Editing a minibinder against killer cell lectin-like receptor subfamily F member 2

The target is the C-type lectin domain of human killer cell lectin-like receptor subfamily F member 2.

Target sequence: NEGKCYWFSTSFKTWKESQRDCTQLQAHLLVIQNLDELEFIQNSLKPGHFGWIGLYVTFQGNLWMWIDEHFLVPELFSVIGPTDDRSCAVITGNWVYSEDCSSTFKGICQ

Starting binder sequence: SIEDVEAVMARLTVNGKTFYVLGEFNENGEAELVDWMAVDGSEMTDDEREAAKERIREAARLARQ

Backbone model:
């Protein structure tokens, strides 16, 4: 139960900086495990707001991987945008997008 | 700790029902329950609402450390 807390940051930071900030809460960037979780997170985001999640393209491939080392399954969602080794995922109320990991967005920690 | 946390969310189970709950900080810095969803689609009872409020306060306390 305690490992199921989520924190929405107001600070705009790179993907790596956001992950570092989450570790200061003894947390990590969000890893989404099921559709109910996805639905509520997306419903909780205000229109036009983006949040980094703990999902990135693996260095050796064009596959999306969660920071807990599981691959993204297609039943959960598909990421919109390019898939290269500089890609990280942001979530909005409607879709998950690929963005350059050096871009700055708010983060979601878990 | 993250310097700027604007909202907290939590998952909790009350008497076998699972909820996702959302809290936002008021002007006094206190986290208030502002939204919720039962996984089974049911409504939240008064007892479940009080549990949700406490869960949100707990999540908010962790963000302030």
């Amino acid at each position: 139960n305690e490992g199921k807390c989520y924190w929405f940051s107001t600070s705009f930071k790179t993907w790596k900086e956001s992950q570092r900030d989450c570790t200061q809460l003894q947390a990590h960037l969000l890893v989404i495990q099921n559709l109910d979780e996805l639905e509520f997170i997306q419903n909780s985001l205000k229109p036009g707001h983006f949040g980094w999640i703990g999902l990135y393209v693996t260095f050796q491939g064009n596959l999306w991987m969660w920071i807990d080392e599981h691959f993204l399954v297609p039943e959960l969602f598909s990421v919109i945008g390019p898939t290269d080794d500089r890609s990280c995922a942001v979530i909005t109320g409607n879709w998950v997008y690929s963005e350059d990991c050096s871009s700055t967005f708010k983060g979601i920690c878990q | 700790s993250i310097e700027d946390v604007e909202a907290v969310m939590a998952r909790l189970t009350v008497n076998g029902k699972t909820f996702y709950v959302l809290g936002e900080f008021n002007e006094n810095g206190e986290a208030e329950l502002v939204d919720w969803m039962a996984v089974d689609g049911s409504e939240m009872t008064d007892d479940e609402r009080e549990a949700a409020k406490e869960r949100i306060r707990e999540a908010a306390r962790l963000a302030r450390q």

All structures and binding outcomes here are computed predictions, not assay measurements.

Q: What happens to affinity when p.Met9Ala, p.Asp35Ser and p.Ala59Val are introduced into the starting binder?

A: Predicted affinity rises. On the binder's first strand, Ala9 keeps the backbone hydrogen bond to target Tyr6 and the packing against Tyr6 and Phe40, but loses Ile41. In the helix, Val59 adds packing against target Trp7, while Ser35 makes no lasting contact. Binder Tyr20 also reaches target Tyr6. No single edit can take the credit, and all three carry forward.

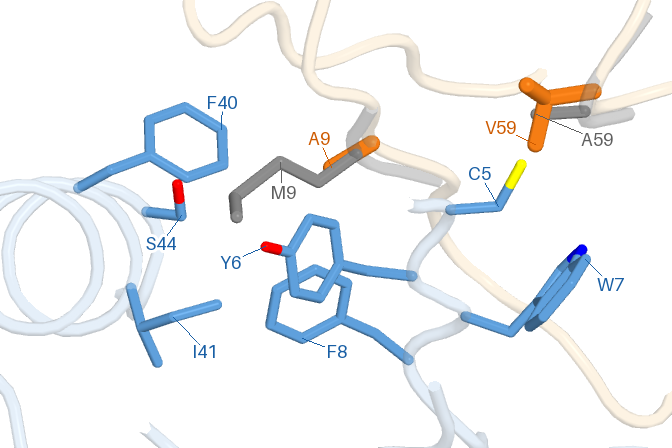
Edits p.Met9Ala and p.Ala59Val, with old side chains in gray, new ones in orange, and target residues including Tyr6, Trp7 and Phe40 in blue. Here and below, any dashes link polar atoms that lie close in one sampled model; only those that persist from model to model count as bonds in the text.

Q: Is the p.Leu22Phe candidate going to bind the target worse than the best design so far?

A: No, it is predicted to bind slightly better. On the second strand, Phe22 retains leucine's contacts with target Phe40 and Ser44 and adds Phe8. The larger ring probably fits this aromatic patch more fully. The edit is kept.

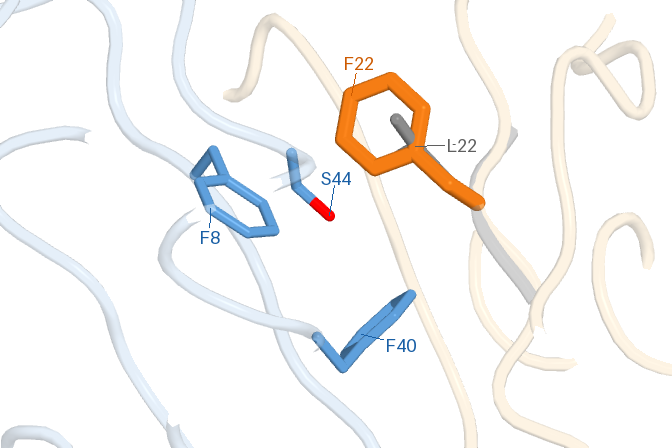
Edit p.Leu22Phe with target Phe8, Phe40 and Ser44.

Q: Do p.Ser1Gln, p.Ala7Phe and p.Ala63Phe weaken the interaction between binder and target?

A: Yes, the predicted interaction is far weaker, and the edits are dropped. Beforehand, binder Ser1 bonds through its backbone to target Gln24, Ala7 lies against target Phe8, and Ala63 only grazes the target. The candidate cannot be placed reliably, so crowding at position 7 is only one possible cause.

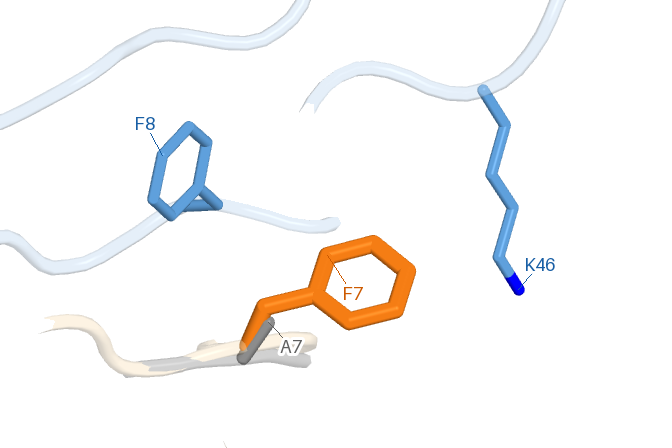
Edit p.Ala7Phe with target Phe8 and Lys46.

Q: Do p.Val5Ile and p.Leu62Arg together rate as positive, negative or null for affinity?

A: Slightly positive, by prediction. In the binder's opening loop, Ile5 touches target Trp7 and Phe8, where valine reaches only Trp7. Helix residue Arg62 rests against Trp7, as leucine does. Isoleucine's extra carbon may help, but its effect is not isolated. Both edits carry forward.

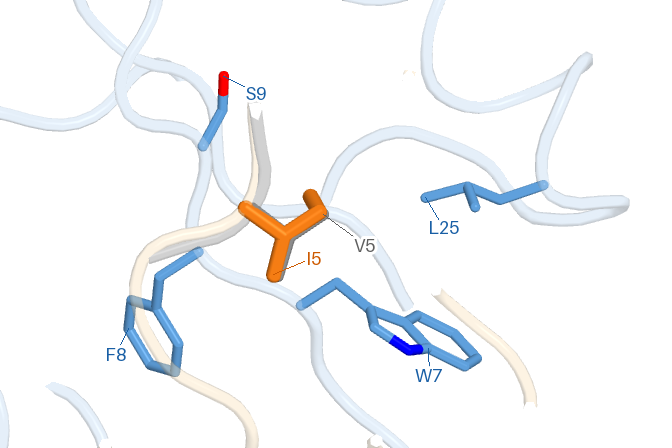
Edit p.Val5Ile with target Trp7 and Phe8.

Q: I'm worried p.Ile5Phe, p.Ala9Tyr and p.Tyr20Glu might wreck binding. Should I be?

A: Yes, binding is predicted to worsen greatly, and no trustworthy complex emerges. Binder Ile5 and Ala9 already sit against target aromatic residues, so added rings may not fit. Glu20 replaces a ring that covers target Tyr6, Asp36, Glu37 and Phe40, and could repel the two acids. None of the edits is kept.

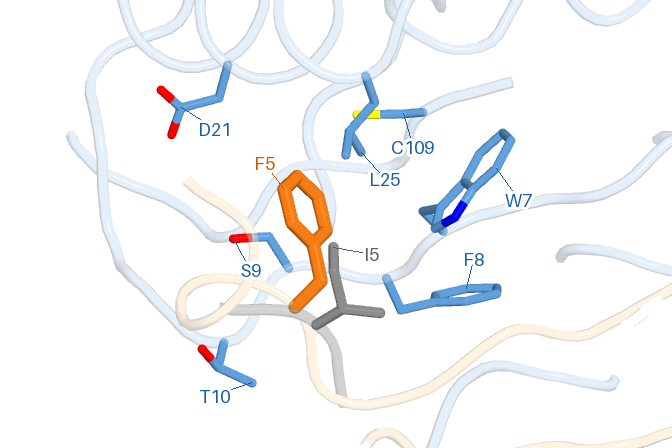
Edit p.Ile5Phe with target Trp7, Phe8 and Leu25.

Q: What happens to affinity when p.Ala9Tyr, p.Ala10Glu and p.Val59Tyr are introduced?

A: Predicted affinity falls sharply, and the binder's placement becomes uncertain. Tyrosines replace compact residues lying against target Tyr6 and Phe40 (position 9) and Cys5 and Trp7 (position 59), while binder Ala10 has little contact to lose. This candidate shares p.Ala9Tyr with the previous one, which casts suspicion without proving blame. The edits are discarded.

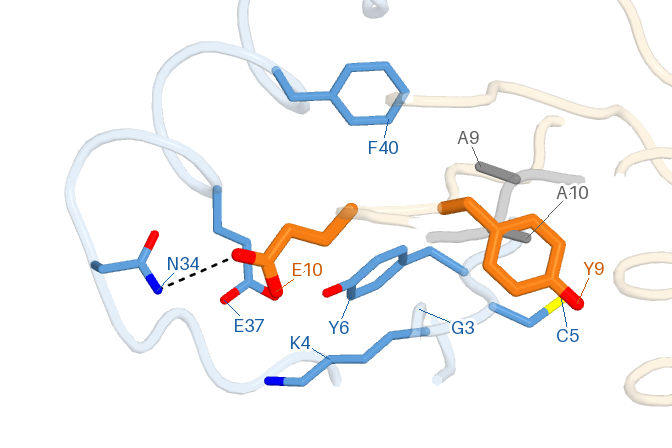
Edits p.Ala9Tyr and p.Ala10Glu with target Lys4, Tyr6 and Phe40.

Q: Is the p.Ala7Ser candidate going to bind worse?

A: No, it is expected to bind about equally. Ser7 loses alanine's packing against target Phe8 but preserves their backbone hydrogen bond, suggesting that strand pairing matters more than this small contact. The best design so far retains Ala7.

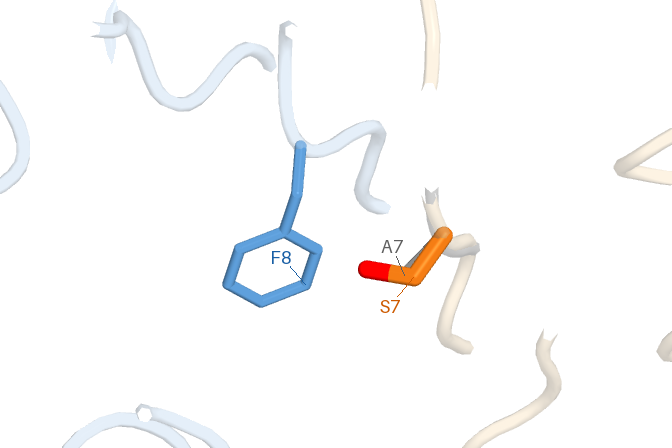
Edit p.Ala7Ser with target Phe8.

Q: Do p.Arg55Glu and p.Val59Ala weaken the interaction?

A: No, the modelled interaction is essentially unaffected. In the helix, position 55 trades a hydrogen bond to the target's Gly3 backbone for one to Asn1. Ala59 still touches target Cys5 but gives up packing against Trp7. The salt bridge from binder Glu24 to target Lys46 also disappears. Gains and losses may cancel, and neither edit is kept.

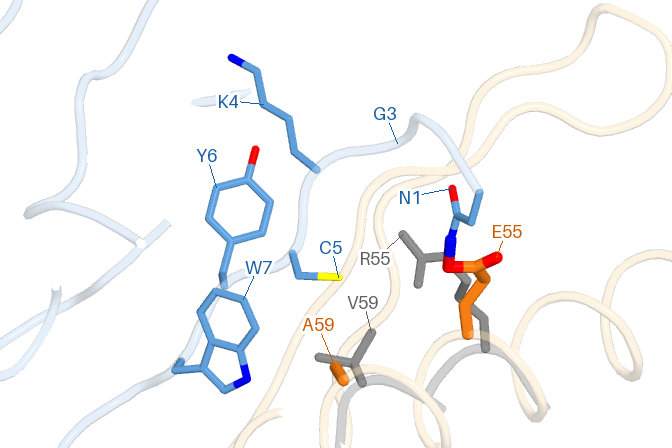
Edits p.Arg55Glu and p.Val59Ala with target Asn1, Gly3, Cys5 and Trp7.

Q: Is p.Thr13Met positive, negative or null for affinity?

A: Null is the prediction. Met13, on the first strand, lies against target Glu2, which threonine only brushes, and binder Arg11 gains a salt bridge to Glu2. These added contacts bring no evident benefit, so Thr13 stays.

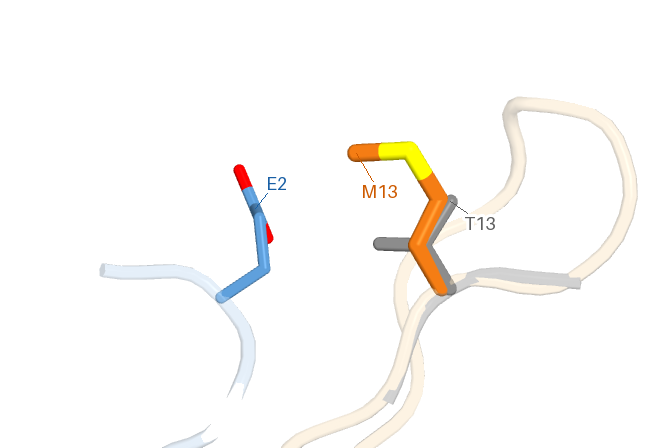
Edit p.Thr13Met with target Glu2.

Q: Should I worry that p.Met37Gln might wreck binding?

A: No, predicted binding is about the same. On the third strand, Met37 leans on Asp36, Glu39 and Phe40 of a target helix, whereas Gln37 hydrogen-bonds to target Glu39 and Asn43. Polar contacts seem able to substitute for packing here, even with binder Glu24 losing its salt bridge. Met37 stays.

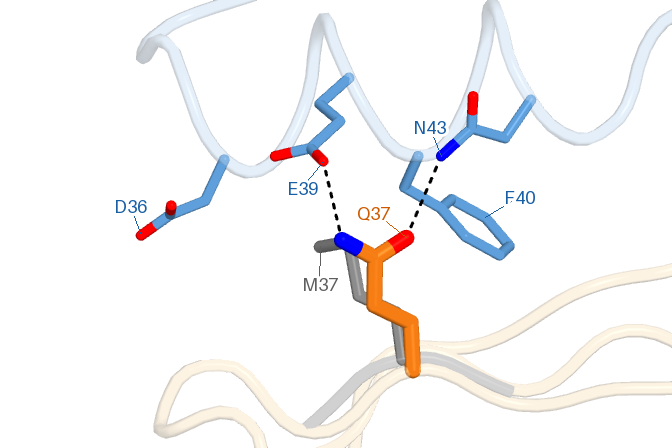
Edit p.Met37Gln with target Asp36, Glu39, Phe40 and Asn43.

Q: What happens to affinity when p.Arg11Ser is introduced?

A: Predicted affinity rises slightly. Arg11, on the first strand, puts a positive charge near the target's positive Lys4. Ser11 keeps the backbone pairing with Lys4 and adds another hydrogen bond to that backbone, as does binder Arg55. Less repulsion and the added bonds plausibly explain the gain. The edit joins the best design so far.

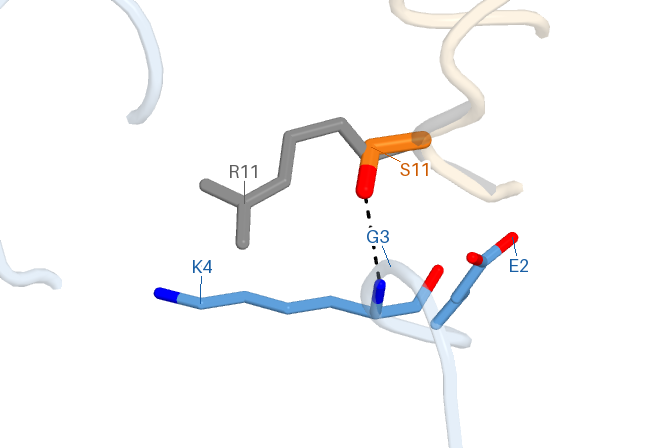
Edit p.Arg11Ser with target Glu2, Gly3 and Lys4.

Q: Is the p.Ala7Trp candidate going to bind worse?

A: Yes, far worse by prediction. Trp7 keeps alanine's contacts with target Phe8 and also reaches Leu45, Lys46 and His49. However, binder Ile5 and Glu6 both lose their packing against Phe8, and Glu6 also loses target Ser9. The bulky ring probably displaces its neighbours at a cost that outweighs its own contacts. Ala7 stays.

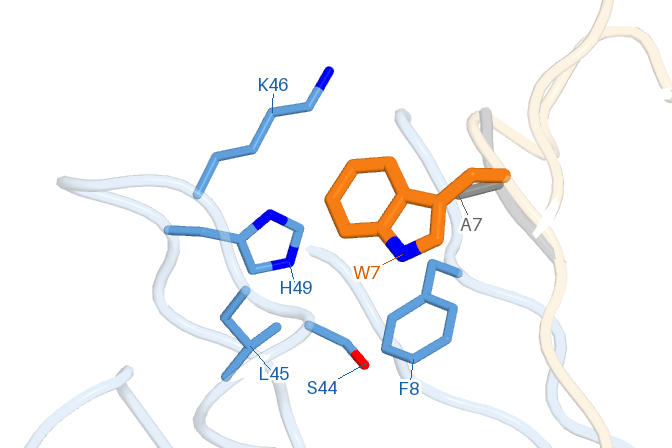
Edit p.Ala7Trp with target Phe8, Leu45, Lys46 and His49.

Q: Do p.Asp4Leu, p.Ala10Tyr and p.Arg62Phe weaken the interaction?

A: Yes, the computed interaction weakens greatly, leaving no dependable bound structure. Binder Asp4 hydrogen-bonds to target Ser9, Thr10 and Ser11, partly through its backbone, and leucine's side chain cannot form such bonds. Rings also replace the lightly engaged Ala10 and the Arg62 beside target Trp7. The cause is unresolved, and all three edits are dropped.

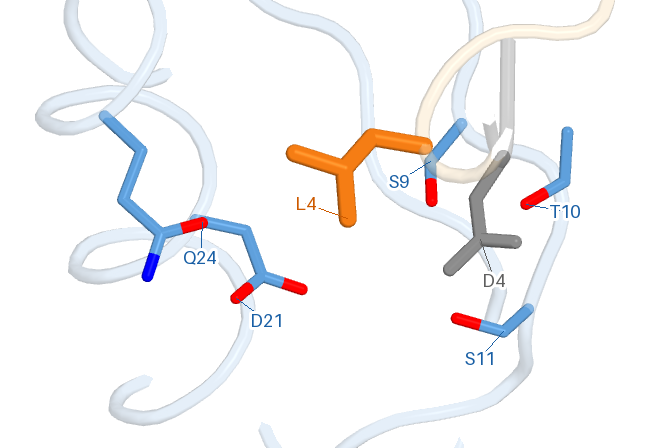
Edit p.Asp4Leu with target Ser9, Thr10 and Ser11.

Q: Does p.Arg62Tyr rate as positive, negative or null for affinity?

A: Most likely null, as modelled. Like arginine, Tyr62 rests on target Trp7, and it adds packing and a hydrogen bond to the backbone at target Leu25. The contacts do not explain why nothing is gained. Arg62 stays.

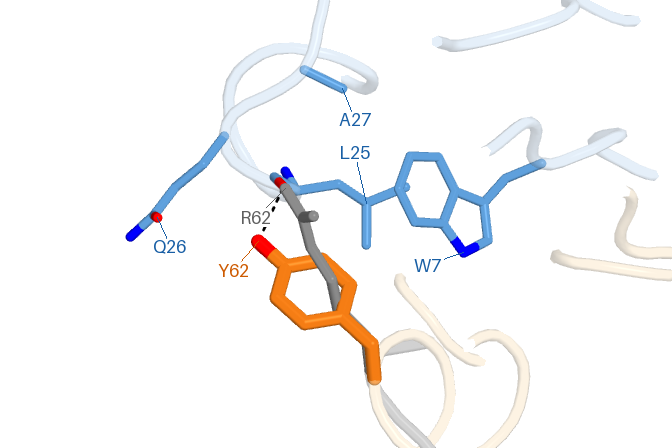
Edit p.Arg62Tyr with target Trp7 and Leu25.

Q: I'm worried p.Ser11Arg, p.Phe22Leu and p.Met37Asp might wreck binding. Should I be?

A: Yes, binding is predicted to worsen. Arg11 lacks serine's extra bond to target Lys4, and Leu22 touches target Ser44 but no longer Phe8 or Phe40. Asp37 holds none of methionine's contacts, perhaps because target Asp36 and Glu39 repel it. Binder Tyr20 loses some packing too. Any of these could contribute, and the edits are discarded.

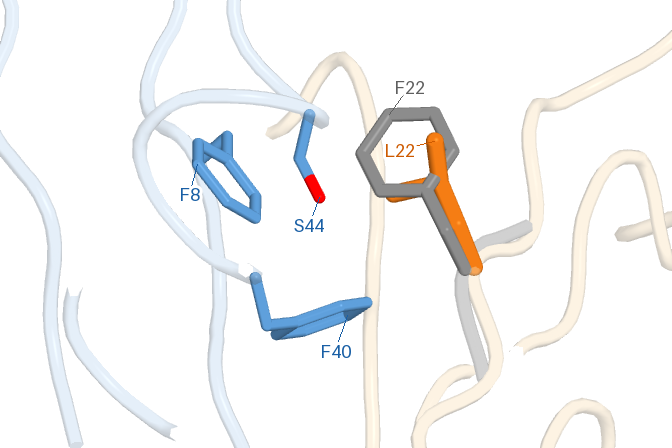
Edit p.Phe22Leu with target Phe8, Phe40 and Ser44.

Q: What happens to affinity when p.Glu6Phe, p.Val21Ile and p.Arg62Met are introduced?

A: Predicted affinity falls. Phe6 preserves glutamate's strand pairing and packing but loses the salt bridge to target Lys106. Position 21 still only skims target Phe40, and Met62 still meets target Trp7. The missing charge pair is a plausible cause, although binder Asp4, Tyr20 and Met37 also lose contacts. The edits are not kept.

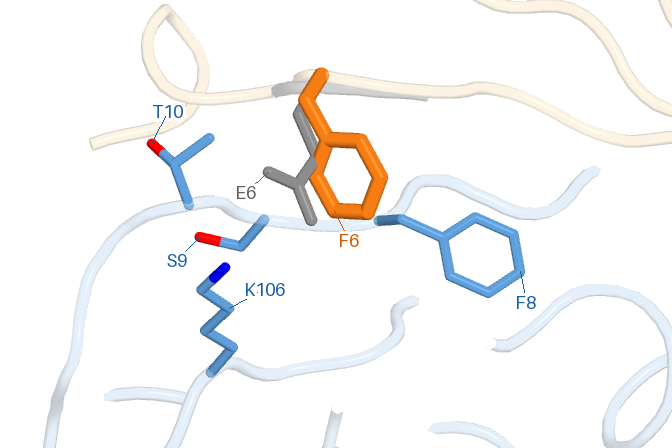
Edit p.Glu6Phe with target Phe8, Ser9, Thr10 and Lys106.

The best design overall carries p.Val5Ile, p.Met9Ala, p.Arg11Ser, p.Leu22Phe, p.Asp35Ser, p.Ala59Val and p.Leu62Arg. It has a confidently modelled interface and is predicted to bind far better than the starting binder.

Final binder sequence: SIEDIEAVAASLTVNGKTFYVFGEFNENGEAELVSWMAVDGSEMTDDEREAAKERIREVARRARQ

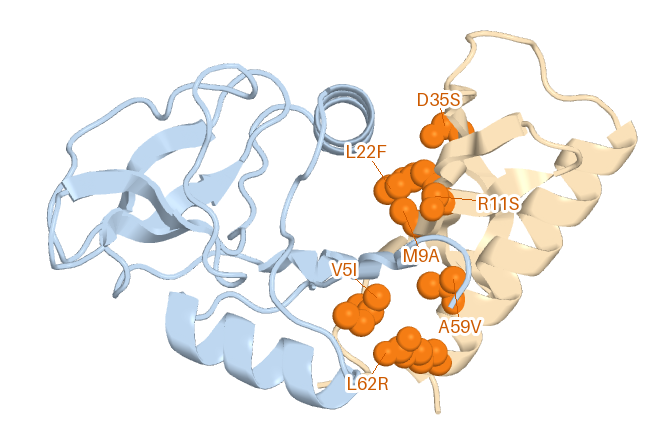
The final complex, with the target in pale blue, the binder in pale orange and side chains that differ from the start as orange spheres.

The predictions favor a binder whose positions 6, 7, 9 and 11 pair backbone to backbone with target Phe8, Tyr6 and Lys4. Small side chains suit much of this strand: alanine or serine at 7, serine at 11 and, less certainly, alanine at 9. Binder Asp4 and Glu6 supply polar contacts to the target's Thr10 loop and Lys106 that appear worth preserving.

Around the strand, the predictions favor covering the target's aromatic residues. Binder Tyr20 and Phe22 set rings against target Tyr6, Phe8 and Phe40, while the branched aliphatic Ile5 and Val59 meet target Trp7. Binder position 62 accepts arginine or tyrosine, and 37 accepts methionine or glutamine.

The clearest thing to avoid is bulk at binder position 7, even when it adds contacts, and arginine at 11 is mildly disfavored. Combined edits also caution, more tentatively, against large rings at 9 and acids at 20 or 37, which face the target's acidic helix.